Client: A glutamate sits among the prolines and isoleucines of one loop in my target, an aromatic ring hydroxylase from Candidatus Marsarchaeota. What suits a nanobody aimed there?

The target sequence is MDSQALTPEKEKLKQKIIEALKNCYDPEIPINIVDLGLVYDININENNEVFLRIGLTAPGCPVGYLLEEEVIQEVSKIPEVKSVQVEIARTPAWTPDRMSEEAKRQLGLL

The starting nanobody is EVQLLESGGGEVQPGGSLRLSCAASGFTVSDYIMSWYRQAPGKQREWVSTIFHDGTLKYAESVKGRFTISRDNAKNTLYLQMSSLRAEDTAVYYCARFIMTILPDGFPVRSRVWGQGTLVTVKP

Modelled complex:
């Protein structure tokens, strides 16, 4: 059975994960990765193992592993999380349209 | 020529305060996104604080409540007021100007200018 739907407890955990990810910043743009639209997927299994797909604002960025390490560190601070795995996603390519309205305003793009 | 010149670094006791300045030339600081970064010996450069176009202030978790970013348009200068300093705040501090432009086809172009840095040492 595919567990794509989240229970109320997993949904609350997902929100904690999103808040933790707001402490993670793009290597070049001084805005958190949630507001940049870099968090492509958050998957939580029944054992609270977390799987994340995180994009990059620049394809082939050589420091993508630093962001990966930061994300693992921040999400692992959540007591309910048993483990964290991060994929740096090459597809889809990030575009500025993925940014939140707040991020666009802060960058002067509105 | 666009330049950023940091000053105000020095030695200070734990719990002390310093104000860093970043004098800008070749552009107006209030027109751009301005940030402070720092780099401790043997570590990666880390973000400290940003003041955005709309005046929004953001801080790294490690400095919230202790550091304040500001700017003075008359002096064209960015500031970092540091208080309650700790040994882990020892680093070379840099200011930076960030620009991002979205081209008509949606492609982002970004640019950053760095200062030369000013050393802050918090003595044991």
């Amino acid at each position: 059975m595919d567990s794509q739907a989240l229970t109320p407890e997993k949904e609350k955990l997902k929100q904690k994960i999103i808040e933790a990810l707001k402490n993670c910043y793009d290597p070049e743009i001084p805005i958190n990765i949630v507001d940049l639209g870099l968090v492509y997927d958050i998957n939580i299994n029944e054992n609270n193992e977390v799987f994340l797909r995180i994009g990059l604002t620049a394809p082939g960025c050589p420091v993508g592993y630093l962001l990966e390490e930061e994300v693992i560190q921040e999400v692992s601070k959540i007591p309910e999380v048993k483990s964290v795995q991060v994929e740096i996603a090459r597809t889809p390519a990030w575009t500025p349209d993925r940014m939140s309205e707040e991020a666009k305003r802060q960058l002067g793009l509105l | 020529e666009v330049q950023l010149l940091e000053s105000g670094g020095g030695e200070v006791q734990p719990g002390g305060s310093l104000r860093l300045s970043c004098a800008a030339s070749g552009f107006t600081v209030s027109d751009y996104i301005m940030s402070w970064y720092r780099q401790a010996p043997g570590k990666q450069r880390e973000w400290v604080s940003t003041i955005f176009h709309d005046g929004t202030l953001k801080y790294a978790e490690s400095v919230k409540g202790r550091f304040t970013i500001s700017r003075d348009n008359a002096k064209n200068t960015l500031y970092l007021q540091m208080s309650s300093l700790r040994a882990e705040d020892t680093a070379v501090y840099y200011c930076a100007r960030f620009i991002m432009t979205i081209l008509p086809d949606g492609f982002p172009v970004r640019s950053r200018v760095w200062g030369q840095g000013t050393l802050v040492t918090v003595k044991p």

Consultant: All the structures and binding effects I describe are computed by a prediction model, and none is measured in a laboratory. Numbering runs sequentially along each chain, without an antibody scheme.

Client: In the binder's CDR3, R110 forms a salt bridge with target E28, and rests against and hydrogen-bonds to target T57. What does R110Q do?

Consultant: That design is expected to be a weaker binder. It has no reliable placement, though losing the charge that pairs with E28 is a plausible cost.

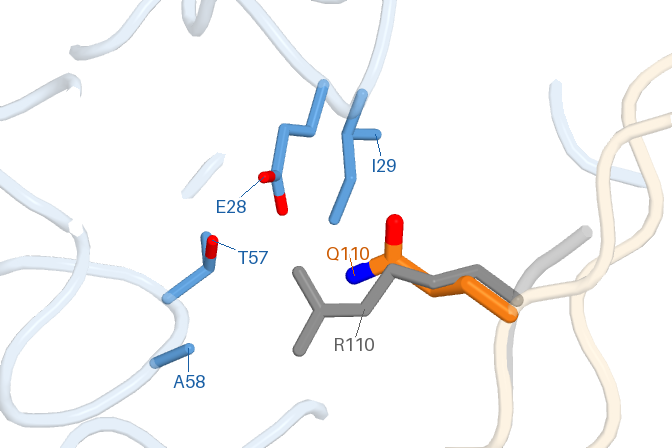
R110Q near target E28, I29 and T57, with the old side chain gray, the new one orange and target residues blue. Here and below, any dashes link polar atoms that lie close in one sampled model; the description keeps to bonds found in a majority of the models.

Client: Binder D54, in CDR2, only grazes target Q106. What about D54S?

Consultant: Again a weaker binder is expected, with no dependable pose. So faint a contact does not explain the result.

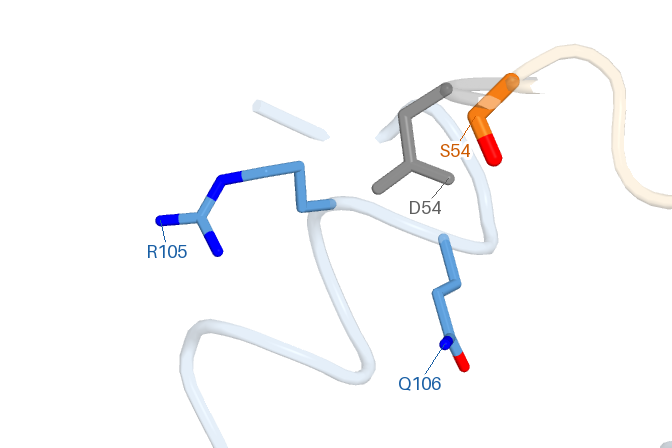
D54S beside target R105 and Q106.

Client: F52 in CDR2 lies against target P30, I31 and Q106. How does F52W fare?

Consultant: It is expected to bind more weakly, and its position is uncertain. The larger ring may not fit the space that phenylalanine occupies.

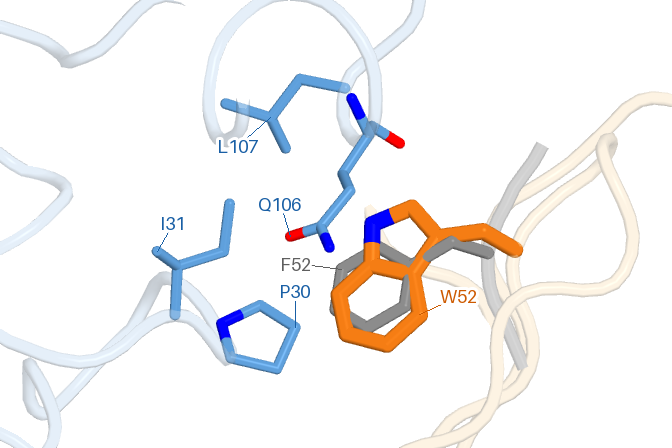
F52W, laid onto the earlier design's pose, with target P30, I31, Q106 and L107.

Client: Suppose R110F replaces the arginine that meets target E28 and T57.

Consultant: Expect a weaker binder than the start, which remains the baseline. No trustworthy pose emerges; presumably nothing in this design makes up for the lost polar bonds.

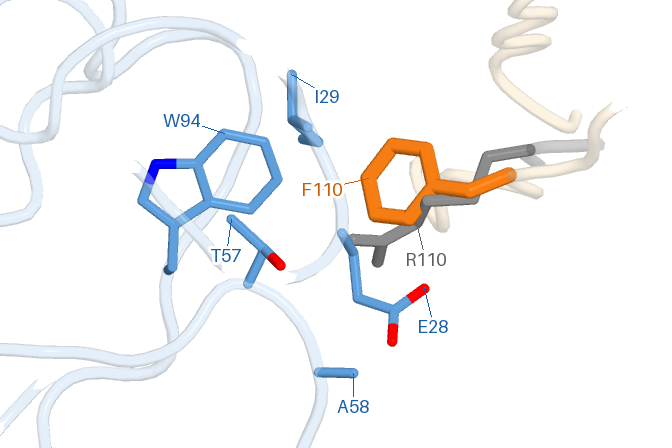
R110F among target E28, I29, T57 and W94.

Client: R112, also in CDR3, hydrogen-bonds to the backbone of target E28. And R112N?

Consultant: This design is expected to be a stronger binder and becomes the baseline. N112 only brushes E28, while framework Q44 gains contact with target L66 and binder M100 leaves target L107. The shorter side chain may let the nanobody settle differently.

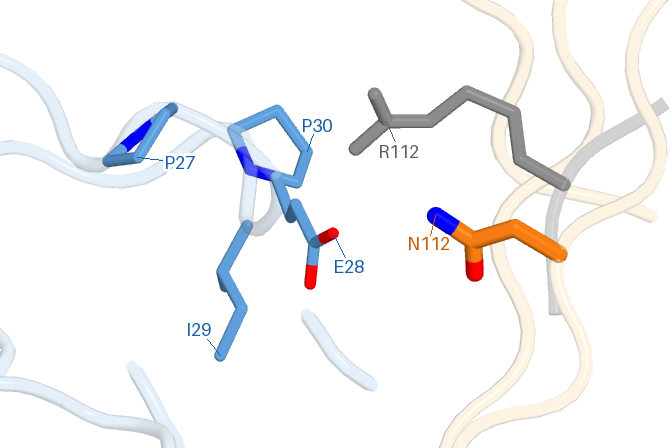
R112N beside target P27, E28, I29 and P30.

Client: On that baseline, CDR3's F98 nestles against target I29, P30 and L107. What happens with F98Y?

Consultant: A much weaker binder is expected, with no clear docking position. The mutation adds only a hydroxyl, which is probably costly to bury among nonpolar side chains.

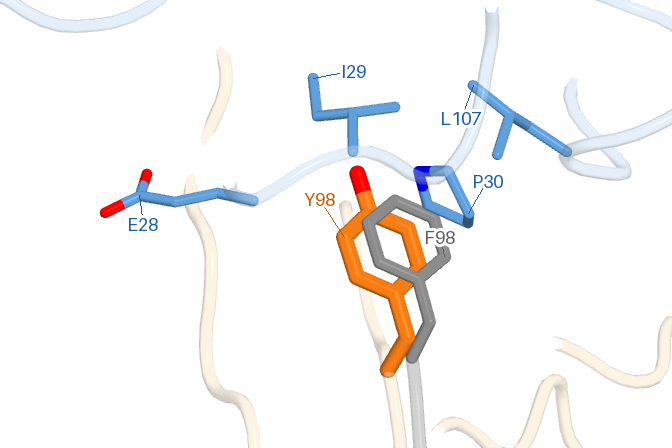
F98Y with target I29, P30 and L107.

Client: What about R110F with N112 present? The arginine still bonds to target E28 and T57, and also touches I29.

Consultant: Here it is expected to give a stronger binder, so the baseline now carries both mutations. F110 contacts target I29, T57, W94 and L107. Binder W47 gains target P30 and binder M100 gains L107 and L109, while binder I102 loses P96 and L109. The ring seems to suit this hydrophobic patch, and since R112N alone separates the two R110F designs, the benefit appears to depend on it.

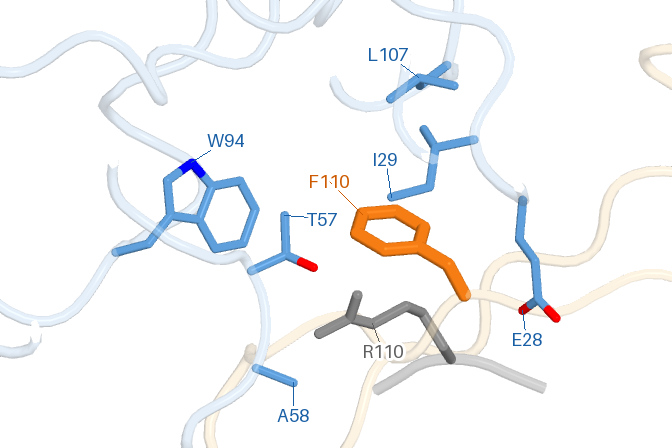
R110F with target I29, T57, W94 and L107.

Client: Binder D54 now has no consistent target contact. What does D54F bring?

Consultant: The expectation is a far weaker binder. Phenylalanine finds no steady partner either, so contacts offer no explanation. Perhaps the negative charge matters near target R105, which would also fit D54S.

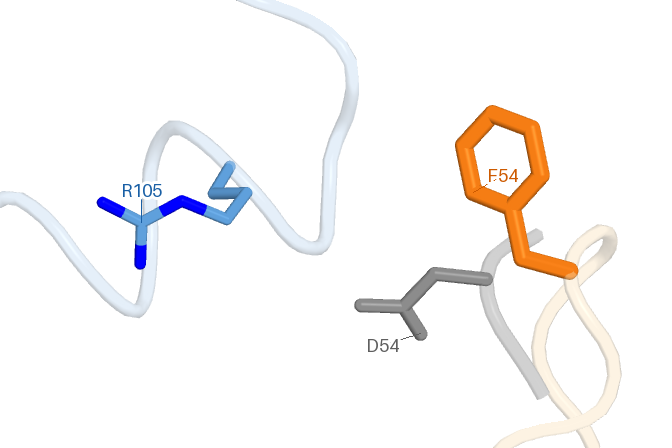
D54F near target R105.

Client: T50 in CDR2 rests on target P30. How about T50V?

Consultant: It is expected to bind about equally well, so the baseline keeps threonine. The similarly shaped valine also meets P30, suggesting that the hydroxyl matters little.

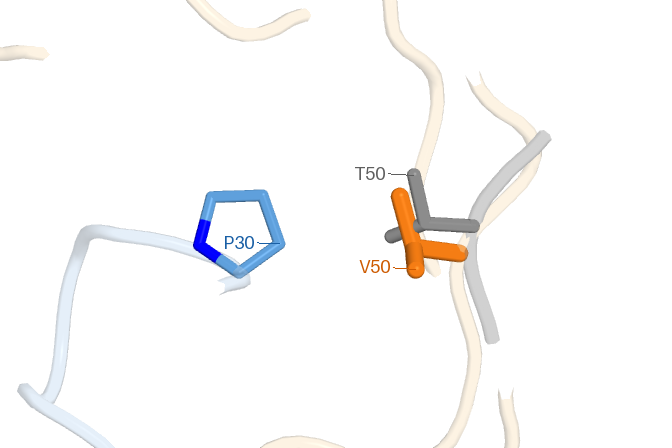
T50V beside target P30.

Client: CDR3's M100 sits against target L107 and L109. What follows from M100D?

Consultant: That design is expected to be a much weaker binder. Aspartate hardly reaches either leucine, binder P108 loses target W94, and binder F110 loses T57 and W94. A short, charged side chain probably suits this greasy surface poorly and unsettles the loop.

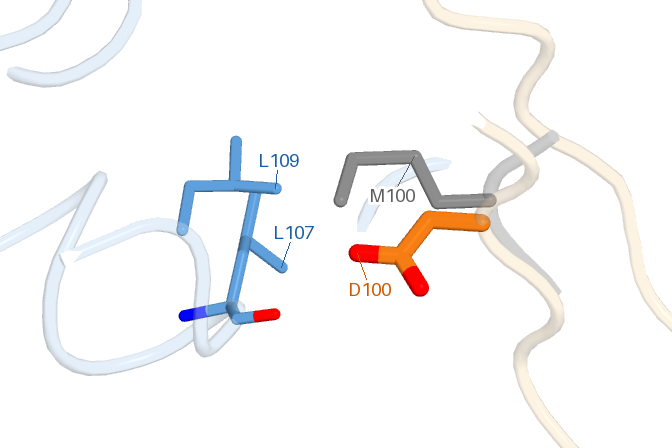
M100D with target L107 and L109.

Client: In CDR1, I33 touches target L107. And I33Y?

Consultant: Expect a far weaker binder, without a credible pose. Tyrosine may be too bulky for that spot.

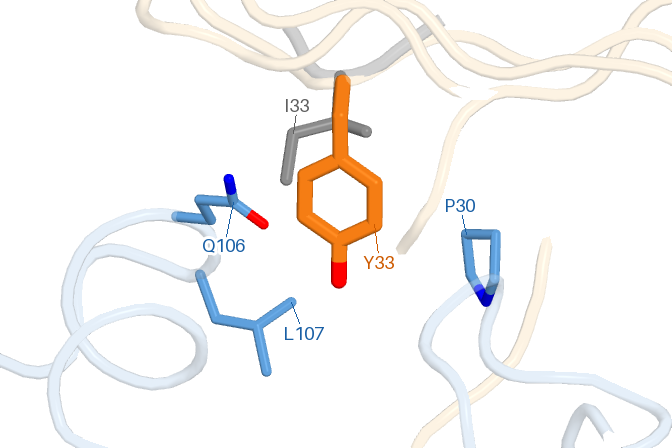
I33Y near target P30, Q106 and L107.

Client: Binder F52 currently contacts target I31 and Q106. What does F52E do?

Consultant: It is expected to make a much weaker binder, which cannot be placed reliably. Trading a ring for a charge likely sacrifices nonpolar contact with I31.

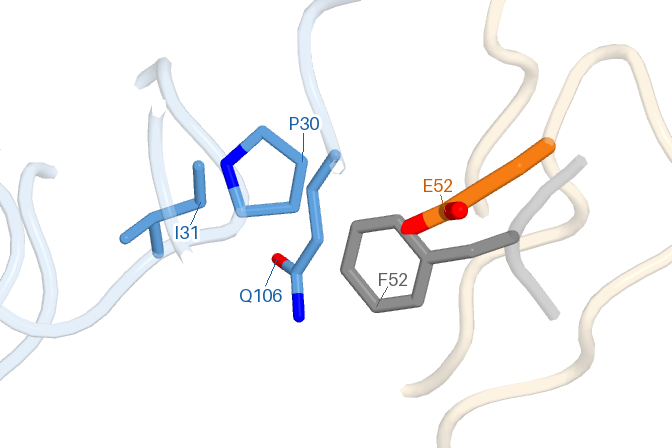
F52E with target P30, I31 and Q106.

Client: Binder F110 lies against target I29, T57, W94 and L107. How does F110W compare?

Consultant: Predicted binding is about level, and F110 stays. Tryptophan keeps I29, T57 and W94, drops L107 and hydrogen-bonds to target E28. Binder M100 trades target L107 for I29, binder I102 regains P96 and L109, and binder F107 loses W94. The gains and losses seem to cancel.

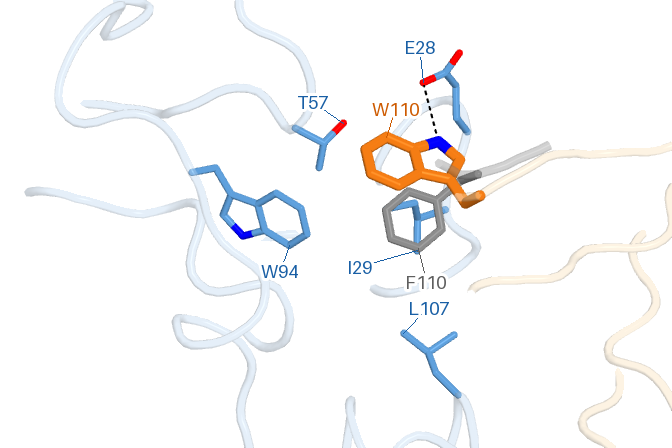
F110W among target E28, I29, T57, W94 and L107.

Client: What if F52T replaces the ring beside target I31 and Q106?

Consultant: A far weaker binder is expected, and its pose is unresolved. Threonine is probably too small to cover that surface. Taken with tryptophan and glutamate, it suggests that both size and nonpolar character matter.

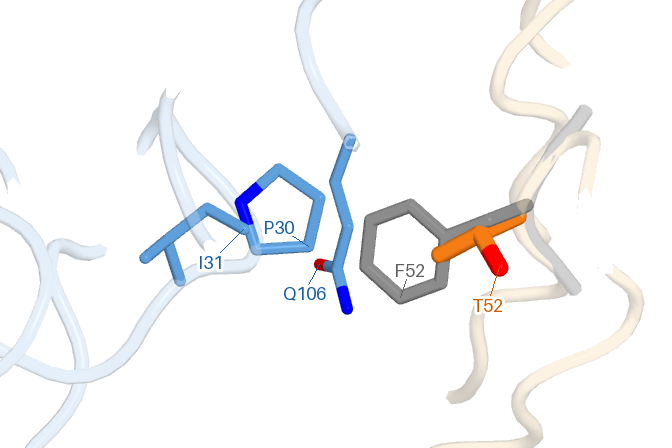
F52T beside target P30, I31 and Q106.

Client: And M100I, where the binder's methionine meets target L107 and L109?

Consultant: This is expected to be a stronger binder, and the mutation joins the baseline. Isoleucine holds both leucines, although binder P108 loses target W94 and binder F110 loses T57. The contacts alone don't explain the gain; a less flexible hydrophobic side chain may cost less to fix in place.

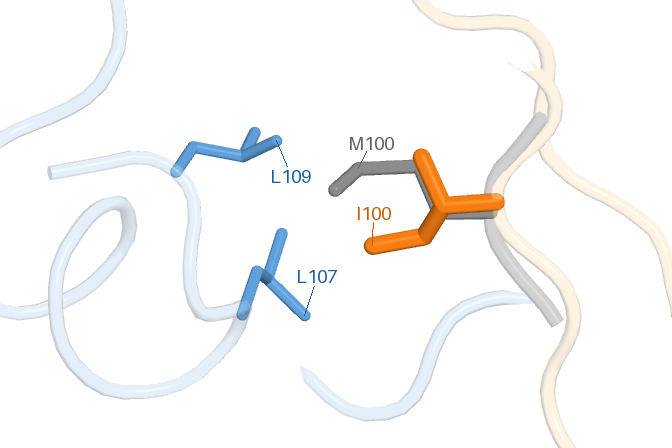
M100I with target L107 and L109.

Client: K58 in CDR2 just skims target Q106. What about K58E?

Consultant: It is expected to be a comparable binder, so K58 stays. Glutamate also skims Q106, and charge here seems unimportant.

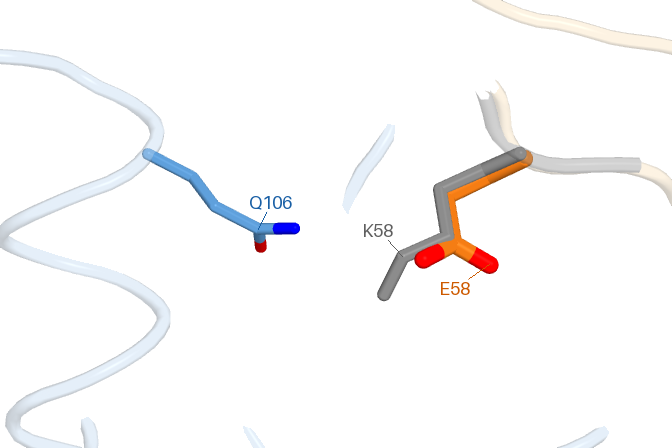
K58E near target Q106.

Client: In this baseline, binder N112 hydrogen-bonds to the backbone of target E28. What does N112Y do?

Consultant: The design is expected to be a much weaker binder. Tyrosine keeps that bond, but the nanobody shifts. Framework Y37 loses target P27 and its hydrogen bond to the I29 backbone, and framework Q44 loses target L66. The bulky ring probably pushes the framework away.

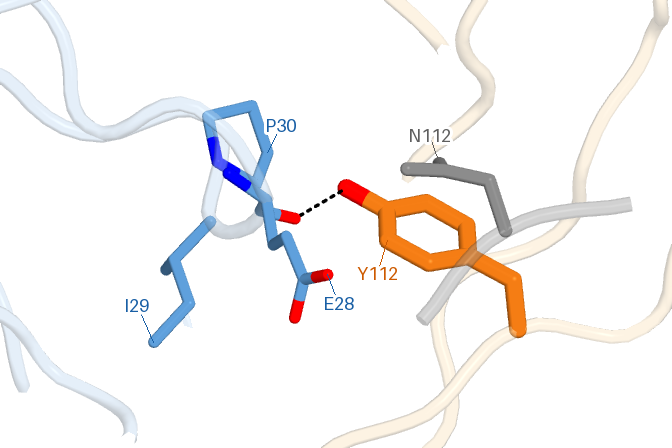
N112Y beside target E28, I29 and P30.

Client: Which design comes out best overall?

Consultant: The one carrying M100I, R110F and R112N. It is expected to be a far stronger binder than the start, though its modelled interface is only moderately confident.

Its sequence is EVQLLESGGGEVQPGGSLRLSCAASGFTVSDYIMSWYRQAPGKQREWVSTIFHDGTLKYAESVKGRFTISRDNAKNTLYLQMSSLRAEDTAVYYCARFIITILPDGFPVFSNVWGQGTLVTVKP

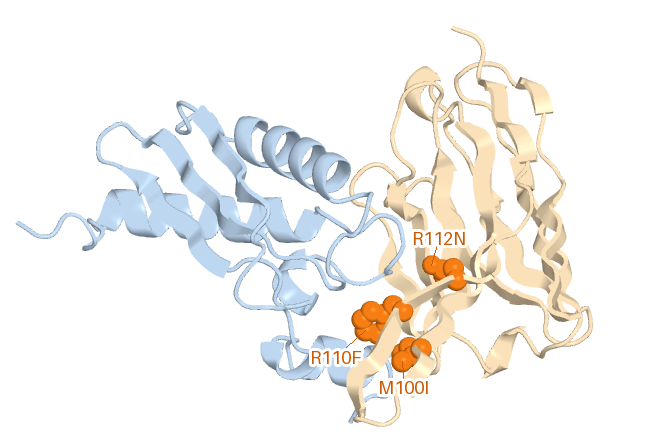
The whole final complex, with the target pale blue, the binder pale orange and the side chains that differ from the start as orange spheres.

Client: So what does this target want from a binder?

Consultant: The predictions favor close-fitting nonpolar side chains over target I29, P30, I31, W94, L107 and L109. In the binder, that means isoleucine at 33 and 100, and phenylalanine at 52 and 98. Position 110 takes phenylalanine or tryptophan, but phenylalanine is favored only once asparagine replaces arginine at 112.

Around that core, the best model has binder N112, Y37 and Q44 hydrogen-bonding to the target backbone at E28, I29 and L66, respectively. Binder D54 forms a salt bridge with target R105 there, and the predictions favor keeping it. Valine at 50 and glutamate at 58 are tolerated.

The predictions argue against tyrosine at binder positions 33, 98 or 112, an acidic side chain at 52 or 100, and a larger or smaller replacement for the ring at 52.